# Designing a nanobody against a DUF35 domain-containing protein

Our target is a DUF35 domain-containing protein from Micromonosporaceae.

Target sequence, possibly a single domain of the protein: MDAGRVWRLYHRGELVGEIDEQSHDFPWTYGRFRPLPGFEPLRPLFVARSAALDADDDETMIRIGDEIRAAVTMTHPDGRPVAEFLLSIEDDEAGFRWHDEPFEDG

Starting nanobody, numbered sequentially along the chain: EVQLVESGGGLVQPGGSLTLSCAASGFTFSSYDMAWYRQAPGKKRELVAYITSGGYPSYMKSVKGRFTISRDNAKNSVYLQMNSLRAEDTAVYYCAADLLPGRPSYWGQGTLVTVSS

Computed backbone of the complex, before any changes:
Amino acid sequence: MDAGRVWRLYHRGELVGEIDEQSHDFPWTYGRFRPLPGFEPLRPLFVARSAALDADDDETMIRIGDEIRAAVTMTHPDGRPVAEFLLSIEDDEAGFRWHDEPFEDG
Amino acid sequence: EVQLVESGGGLVQPGGSLTLSCAASGFTFSSYDMAWYRQAPGKKRELVAYITSGGYPSYMKSVKGRFTISRDNAKNSVYLQMNSLRAEDTAVYYCAADLLPGRPSYWGQGTLVTVSS
């Protein structure tokens, strides 16, 4: 059953993209990325990181990853902010892991 | 050259404890997420425990509450404290380093843990 869970990305307080959650492969969550117009200024960062990966350039990948975390904030489907994340976006696919403060096991 | 070297594996009785260690060199350790995977005979490799570059741990359900992952950036090391060991924990345990979701950059050679009476 599709849970309909949508994660949201913001830049300077503006919603710039949404991720429709599709699958999990612990600790990773995967989904379909839907950009909004405000994402276009950010797209070069994700493209440049993919290029650095193809070139096995770990220093550049780390630097760009830091730039993305500085430029982007993420919220859970229920709107709570994500404290820390590692995010990959390629075309219309997103993969990420996150963490927040400790929570009760469900 | 990148190296991840696991140690601490061995034979232990059910209910026992072991501490695994992984010493890293050749890369910027503090920038990587770190993980422990395991592979039992005839099974696929599975992620057991994960610790972010910021030090936040997570675990597969079957080990939560029994295993603890930690890291020491000053020693370039990651650890797995394994308590209340069960026969199903028998496996070769691998240390891994991650910069992107689902794509571990580096792997160790593995250390064997055997849990038997």

All the structures and binding outcomes here are computed rather than measured.

## CDR2 and the target surface around it

With S53R applied to the binder, predicted binding to the target is enhanced. The old serine only grazes the target's Glu84 and Arg97, whereas arginine reaches the target's Asp66 and forms a salt bridge. That pairing may help, though it comes with the target's positively charged Arg69 close by. We carry S53R forward, and this mutant becomes the incumbent, our best design so far.

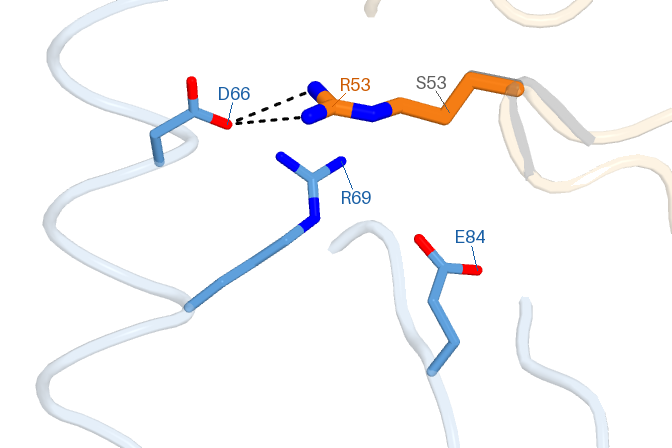
The S53R swap, with the old side chain in gray, the new one in orange, and target residues Asp66, Arg69 and Glu84 in blue. The close-ups each come from a single predicted structure, whose polar contacts are dashed; the text counts only contacts that most of the models share.

P57A, within the binder's CDR2, strongly disfavors predicted binding. Proline has no lasting contact with the target, and alanine merely brushes its His99. But the pose shifts: binder Thr52 and Tyr56 engage target Glu84, while packing is lost at target Phe26, Pro27 and Asp58. We can infer that the rigid proline helps hold the loop in shape.

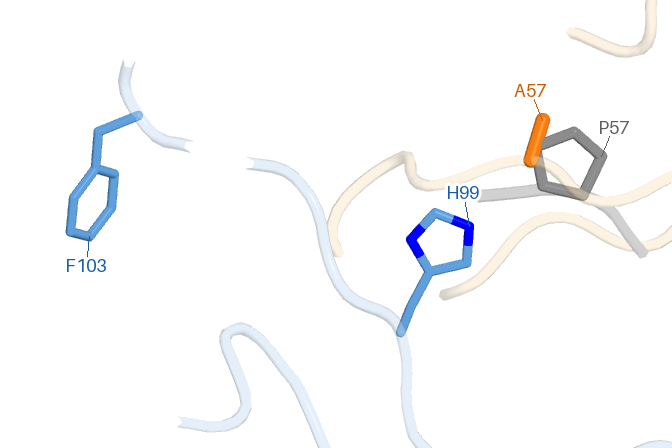
The P57A swap beside target residues His99 and Phe103.

The binder bearing S58L is expected to stick about as well as the incumbent. Serine and leucine both rest against target Phe26, and binder Tyr56 picks up a contact with target Glu101. A larger, greasier side chain seems to add little here, so we keep serine.

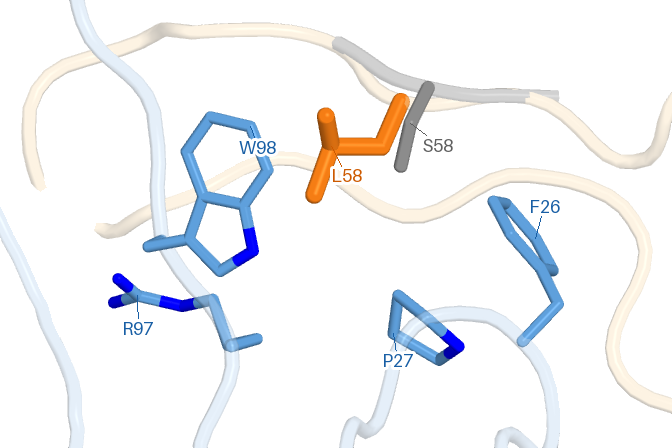
The S58L swap with target residues Phe26, Pro27, Arg97 and Trp98.

With Y59R applied, modelled binding is greatly reduced. Tyrosine and arginine each just skim target Phe26, so the contacts don't explain the drop. Perhaps the aromatic ring supports the nanobody's own structure in a way that a flexible, charged side chain cannot.

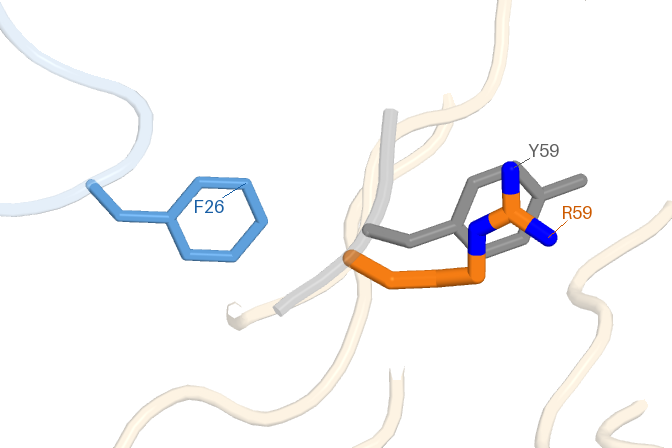
The Y59R swap near target Phe26.

## The flanks of CDR3 and CDR2

Y106W, in the binder's CDR3, has a roughly neutral influence on predicted binding. Tyrosine hydrogen-bonds to target Asp58, which tryptophan hardly reaches. The pose shifts, bringing binder Pro101 against target Tyr30 and giving up contacts at target Pro27, Ile62 and Leu86. That hydrogen bond looks dispensable, but with nothing gained overall, Tyr106 stays.

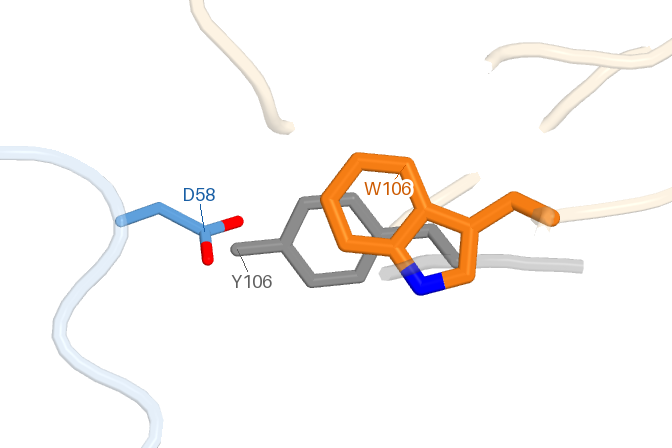
The Y106W swap near target Asp58.

The binder bearing P57W is predicted to stick far worse than the incumbent. Unlike proline, tryptophan lies against the target's Pro102 and Phe103, and binder Tyr56 adds contacts with target Ala83, Glu84 and Glu101. So extra contact is no guarantee of a better design. Both a small and a large replacement fare badly, which again suggests that proline matters for the shape of the backbone.

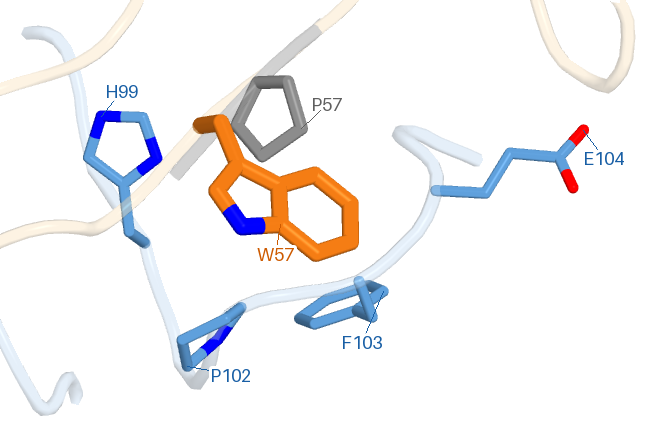
The P57W swap with target residues His99, Pro102, Phe103 and Glu104.

With Y59F applied, binding is expected to be maintained. Phenylalanine makes the same glancing contact with target Phe26 as tyrosine does. Set beside the arginine mutant, this suggests that the ring matters and the hydroxyl is optional. The incumbent is unchanged.

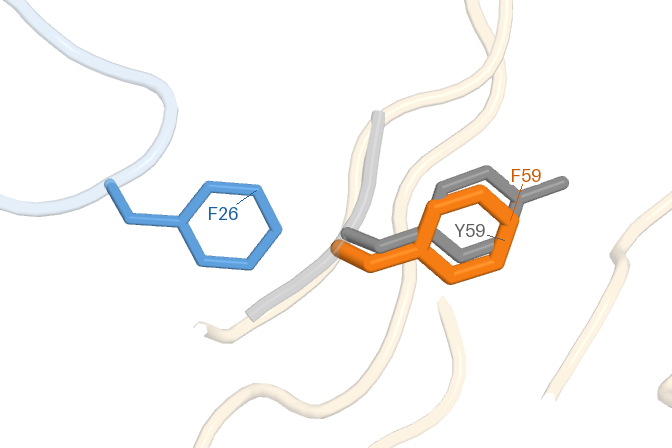
The Y59F swap near target Phe26.

S105G, within CDR3, disfavors predicted binding. Serine has only a faint contact with target Asp58, and glycine has no steady partner. The pose moves, so that binder Pro101 meets target Tyr30 while packing is lost at target Pro27, Asp58 and Ile62. Glycine gives a backbone extra freedom, and it may loosen this loop.

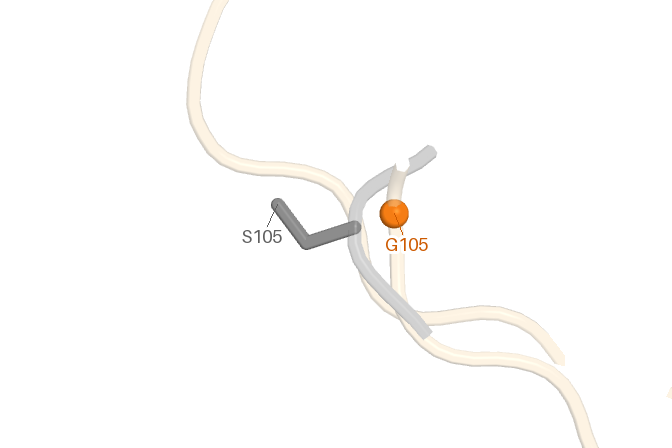
The S105G swap, with the old binder laid onto the new pose.

## Around the target's Trp28 and Ile62

The binder bearing D98F is predicted to stick far better than the incumbent. Aspartate scarcely meets target Trp28, whereas phenylalanine packs against it, and binder Pro101 gains a contact with target Leu87. A charged group is costly to shield from water, so an aromatic ring is probably a much better neighbor for that tryptophan. This mutant, carrying S53R and D98F, is our new incumbent.

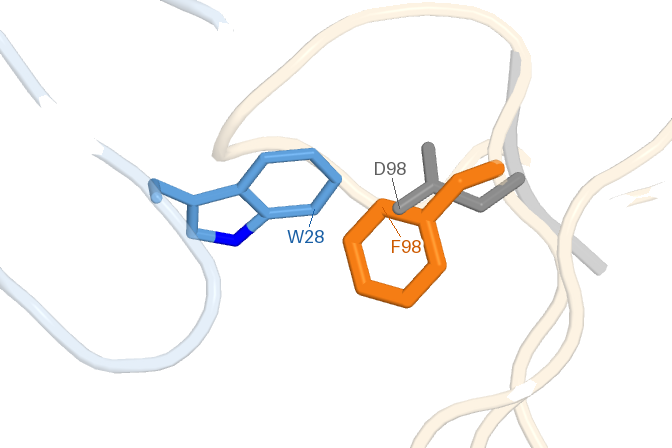
The D98F swap beside target Trp28.

With S31L applied in CDR1, computed binding is reduced. Serine already sits against target Ile62, and leucine does the same without finding another partner. Pairing leucine with isoleucine sounds attractive, and the contacts offer no explanation for the loss. We keep Ser31.

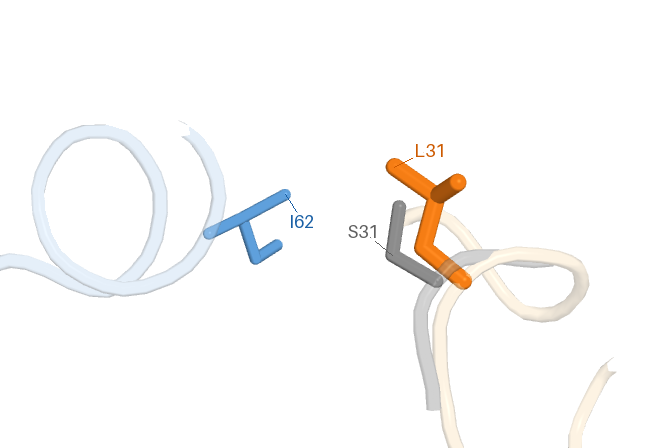
The S31L swap beside target Ile62.

T28Q, also in CDR1, has little influence on predicted binding. The longer glutamine turns threonine's passing touch on target Ile62 into real packing. Its flexibility may offset whatever that contact offers, and we leave the swap behind.

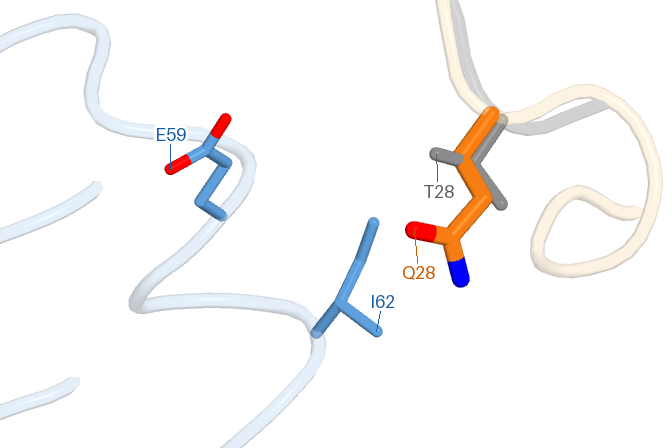
The T28Q swap with target residues Glu59 and Ile62.

The binder bearing F98W is expected to stick worse than the incumbent. Tryptophan keeps the contact with target Trp28 and extends to target Pro27, and the backbone of binder Gly102 gains a hydrogen bond to Trp28. However, binder Tyr50 leaves Trp28 for target His99, and binder Ser58 and Leu99 come away from target Phe26 and Asp58, respectively. The larger ring seems to disturb its neighbors where phenylalanine fits comfortably.

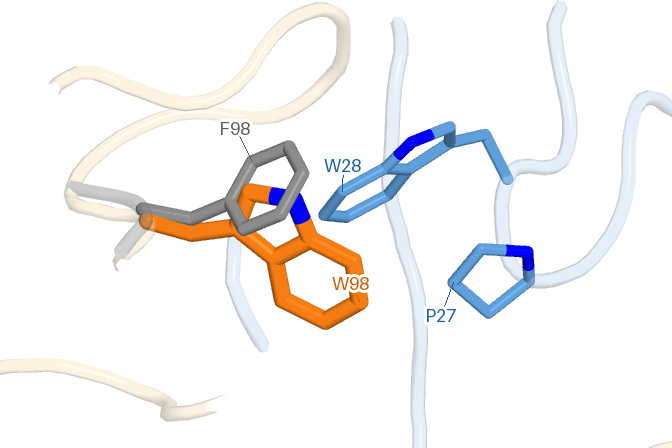
The F98W swap with target residues Pro27 and Trp28.

## Along the target's His99 strand

With T52Y applied, predicted binding holds about level. Threonine leans on target Arg97; tyrosine also reaches the target's Trp98, His99 and Phe103, and hydrogen-bonds to the Trp98 backbone. Meanwhile, binder Arg53 gains a salt bridge to target Glu84 but approaches the like-charged Arg97, and binder Tyr50 loses its packing on Arg97. These changes may cancel out, and Thr52 stays.

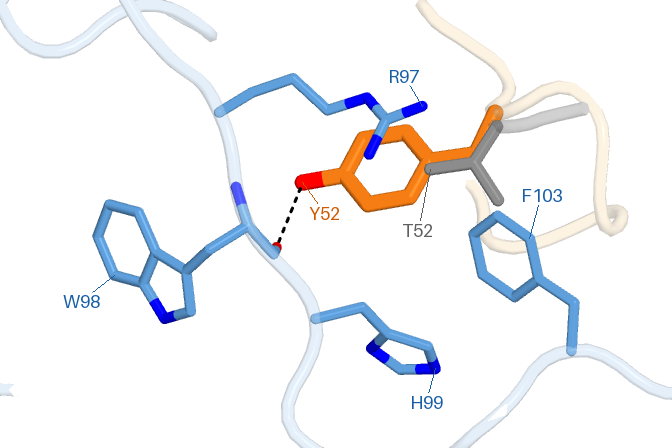
The T52Y swap with target residues Arg97, Trp98, His99 and Phe103.

Y56L, within CDR2, is roughly neutral for modelled binding. Leucine preserves tyrosine's packing on target His99 and adds target Glu101, while binder Ser58 gains a hydrogen bond to His99. Apparently this position can do without an aromatic ring. The incumbent stands.

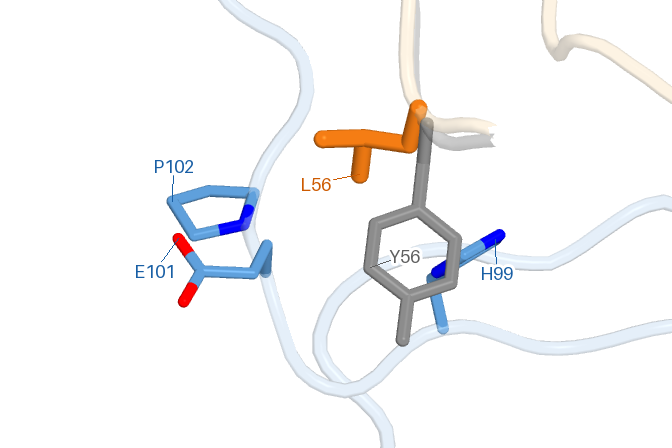
The Y56L swap with target residues His99, Glu101 and Pro102.

## The target's helices and the CDR2 edge

The binder bearing S105Y is predicted to stick better than the incumbent. In that design, Ser105 has no stable target contact. Tyrosine lies against the target's Leu53, Asp58 and Met61 and hydrogen-bonds to its Asp56, and a ring tipped with a hydroxyl plausibly suits this mix of greasy and acidic residues. In exchange, binder Leu100 lets go of Leu53, and binder Tyr106 loses its hydrogen bond to Asp58. We carry S105Y forward alongside S53R and D98F.

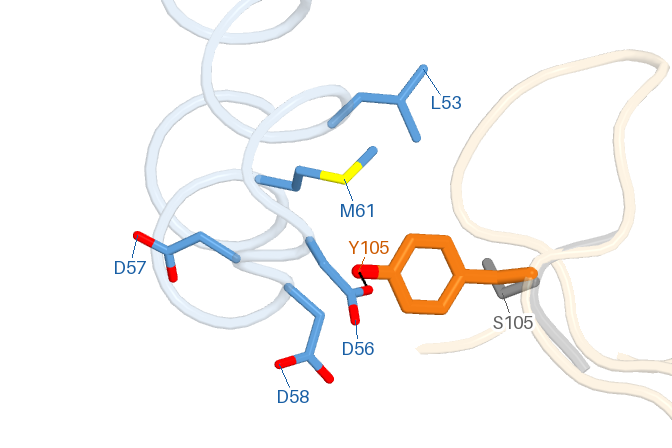
The S105Y swap with target residues Leu53, Asp56, Asp57, Asp58 and Met61.

With L99M applied, binding is expected to weaken. Leucine nestles against the target's Asp58, Met61 and Ile62. Methionine keeps Met61 and Ile62 but loses Asp58, although binder Tyr106 recovers its hydrogen bond there. Branched leucine may fit this helical surface better than the more flexible methionine, and we retain it.

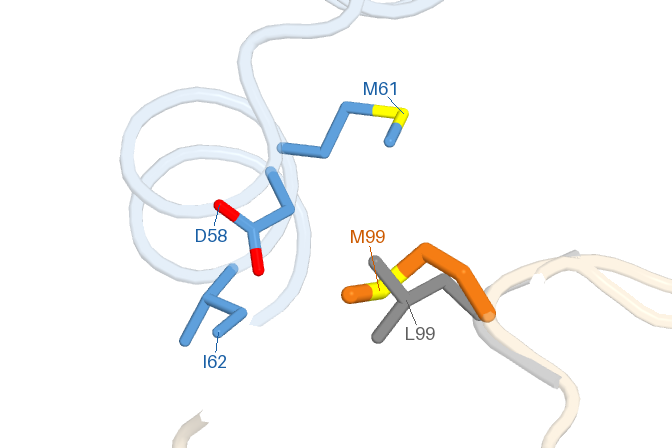
The L99M swap with target residues Asp58, Met61 and Ile62.

R53A, back in CDR2, has an essentially neutral influence on predicted binding. Alanine makes no steady target contact, so both the salt bridge to target Asp66 and the close approach to target Arg69 disappear. This tempers our reading of S53R, because the salt bridge is evidently not essential in this background. Attraction and repulsion may nearly balance, or the earlier gain may have come partly from removing serine. Arg53 stays.

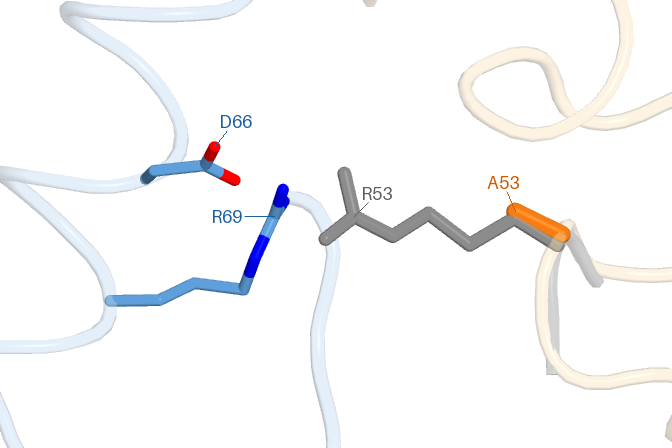
The R53A swap with target residues Asp66 and Arg69.

The binder bearing Y56S is predicted to stick about as well as the incumbent. Serine still rests on target His99, as tyrosine does, and adds a hydrogen bond to it. Aromatic, aliphatic and small polar side chains all keep that contact, which may be why they fare alike. We keep Tyr56.

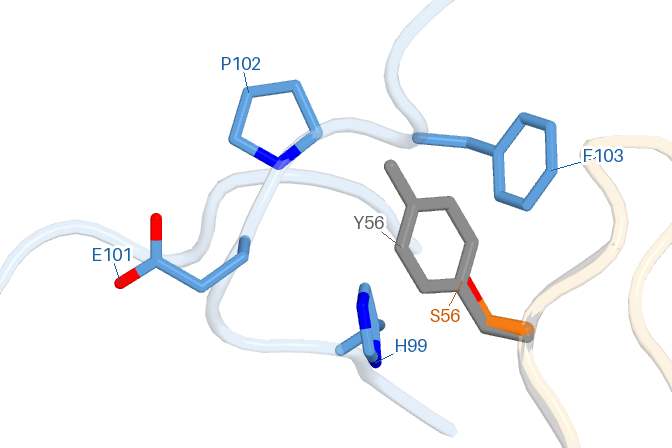
The Y56S swap with target residues His99, Glu101, Pro102 and Phe103.

## The interface as a whole

Our best design carries S53R, D98F and S105Y. It is predicted to bind far better than the starting nanobody, and its interface is modelled with confidence.

Final sequence: EVQLVESGGGLVQPGGSLTLSCAASGFTFSSYDMAWYRQAPGKKRELVAYITRGGYPSYMKSVKGRFTISRDNAKNSVYLQMNSLRAEDTAVYYCAAFLLPGRPYYWGQGTLVTVSS

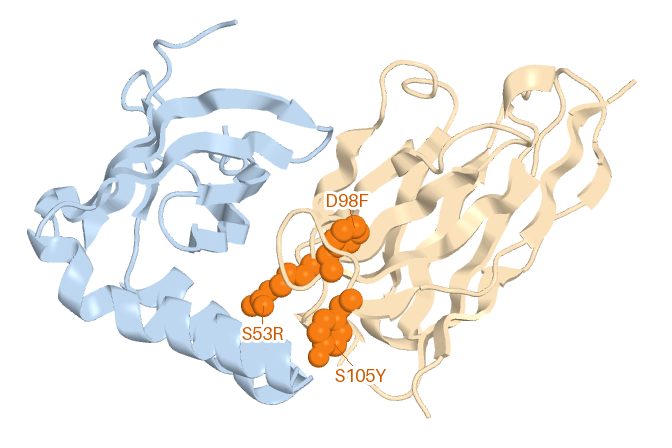
The whole final complex, with the target in pale blue, the binder in pale orange, and the side chains that differ from the start as orange spheres.

So what does this target want? Above all, the predictions favor well-fitted hydrophobic and aromatic side chains in the binder's CDR3. They prefer phenylalanine at 98 against target Trp28, leucine at 99 against target Asp58, Met61 and Ile62, and tyrosine at 105, covering target Leu53 and Met61 while hydrogen-bonding to Asp56. Binder Leu100 also meets the target's helices, and binder Pro101 lies across its strands, though no swap tests either.

Around that core, the binder's Leu47, Tyr50, Ser58 and Met60 cover the target stretch from Phe26 to Trp28. Binder Asp33 pairs with target Arg97, and binder Tyr32 hydrogen-bonds to target Asp58; these polar contacts are also untested. In CDR2, the predictions favor keeping proline at 57 and an aromatic ring at 59, even though neither makes much contact. Arginine at 53 beats serine, but alanine does about as well in the final background, and positions 52, 56 and 58 tolerate the alternatives tried.

The predictions argue against aspartate or the bulkier tryptophan at binder position 98, methionine at 99, glycine at 105, leucine at 31, arginine at 59, and replacing Pro57. They favor side chains that suit the local surface, and extra contact alone is often not enough.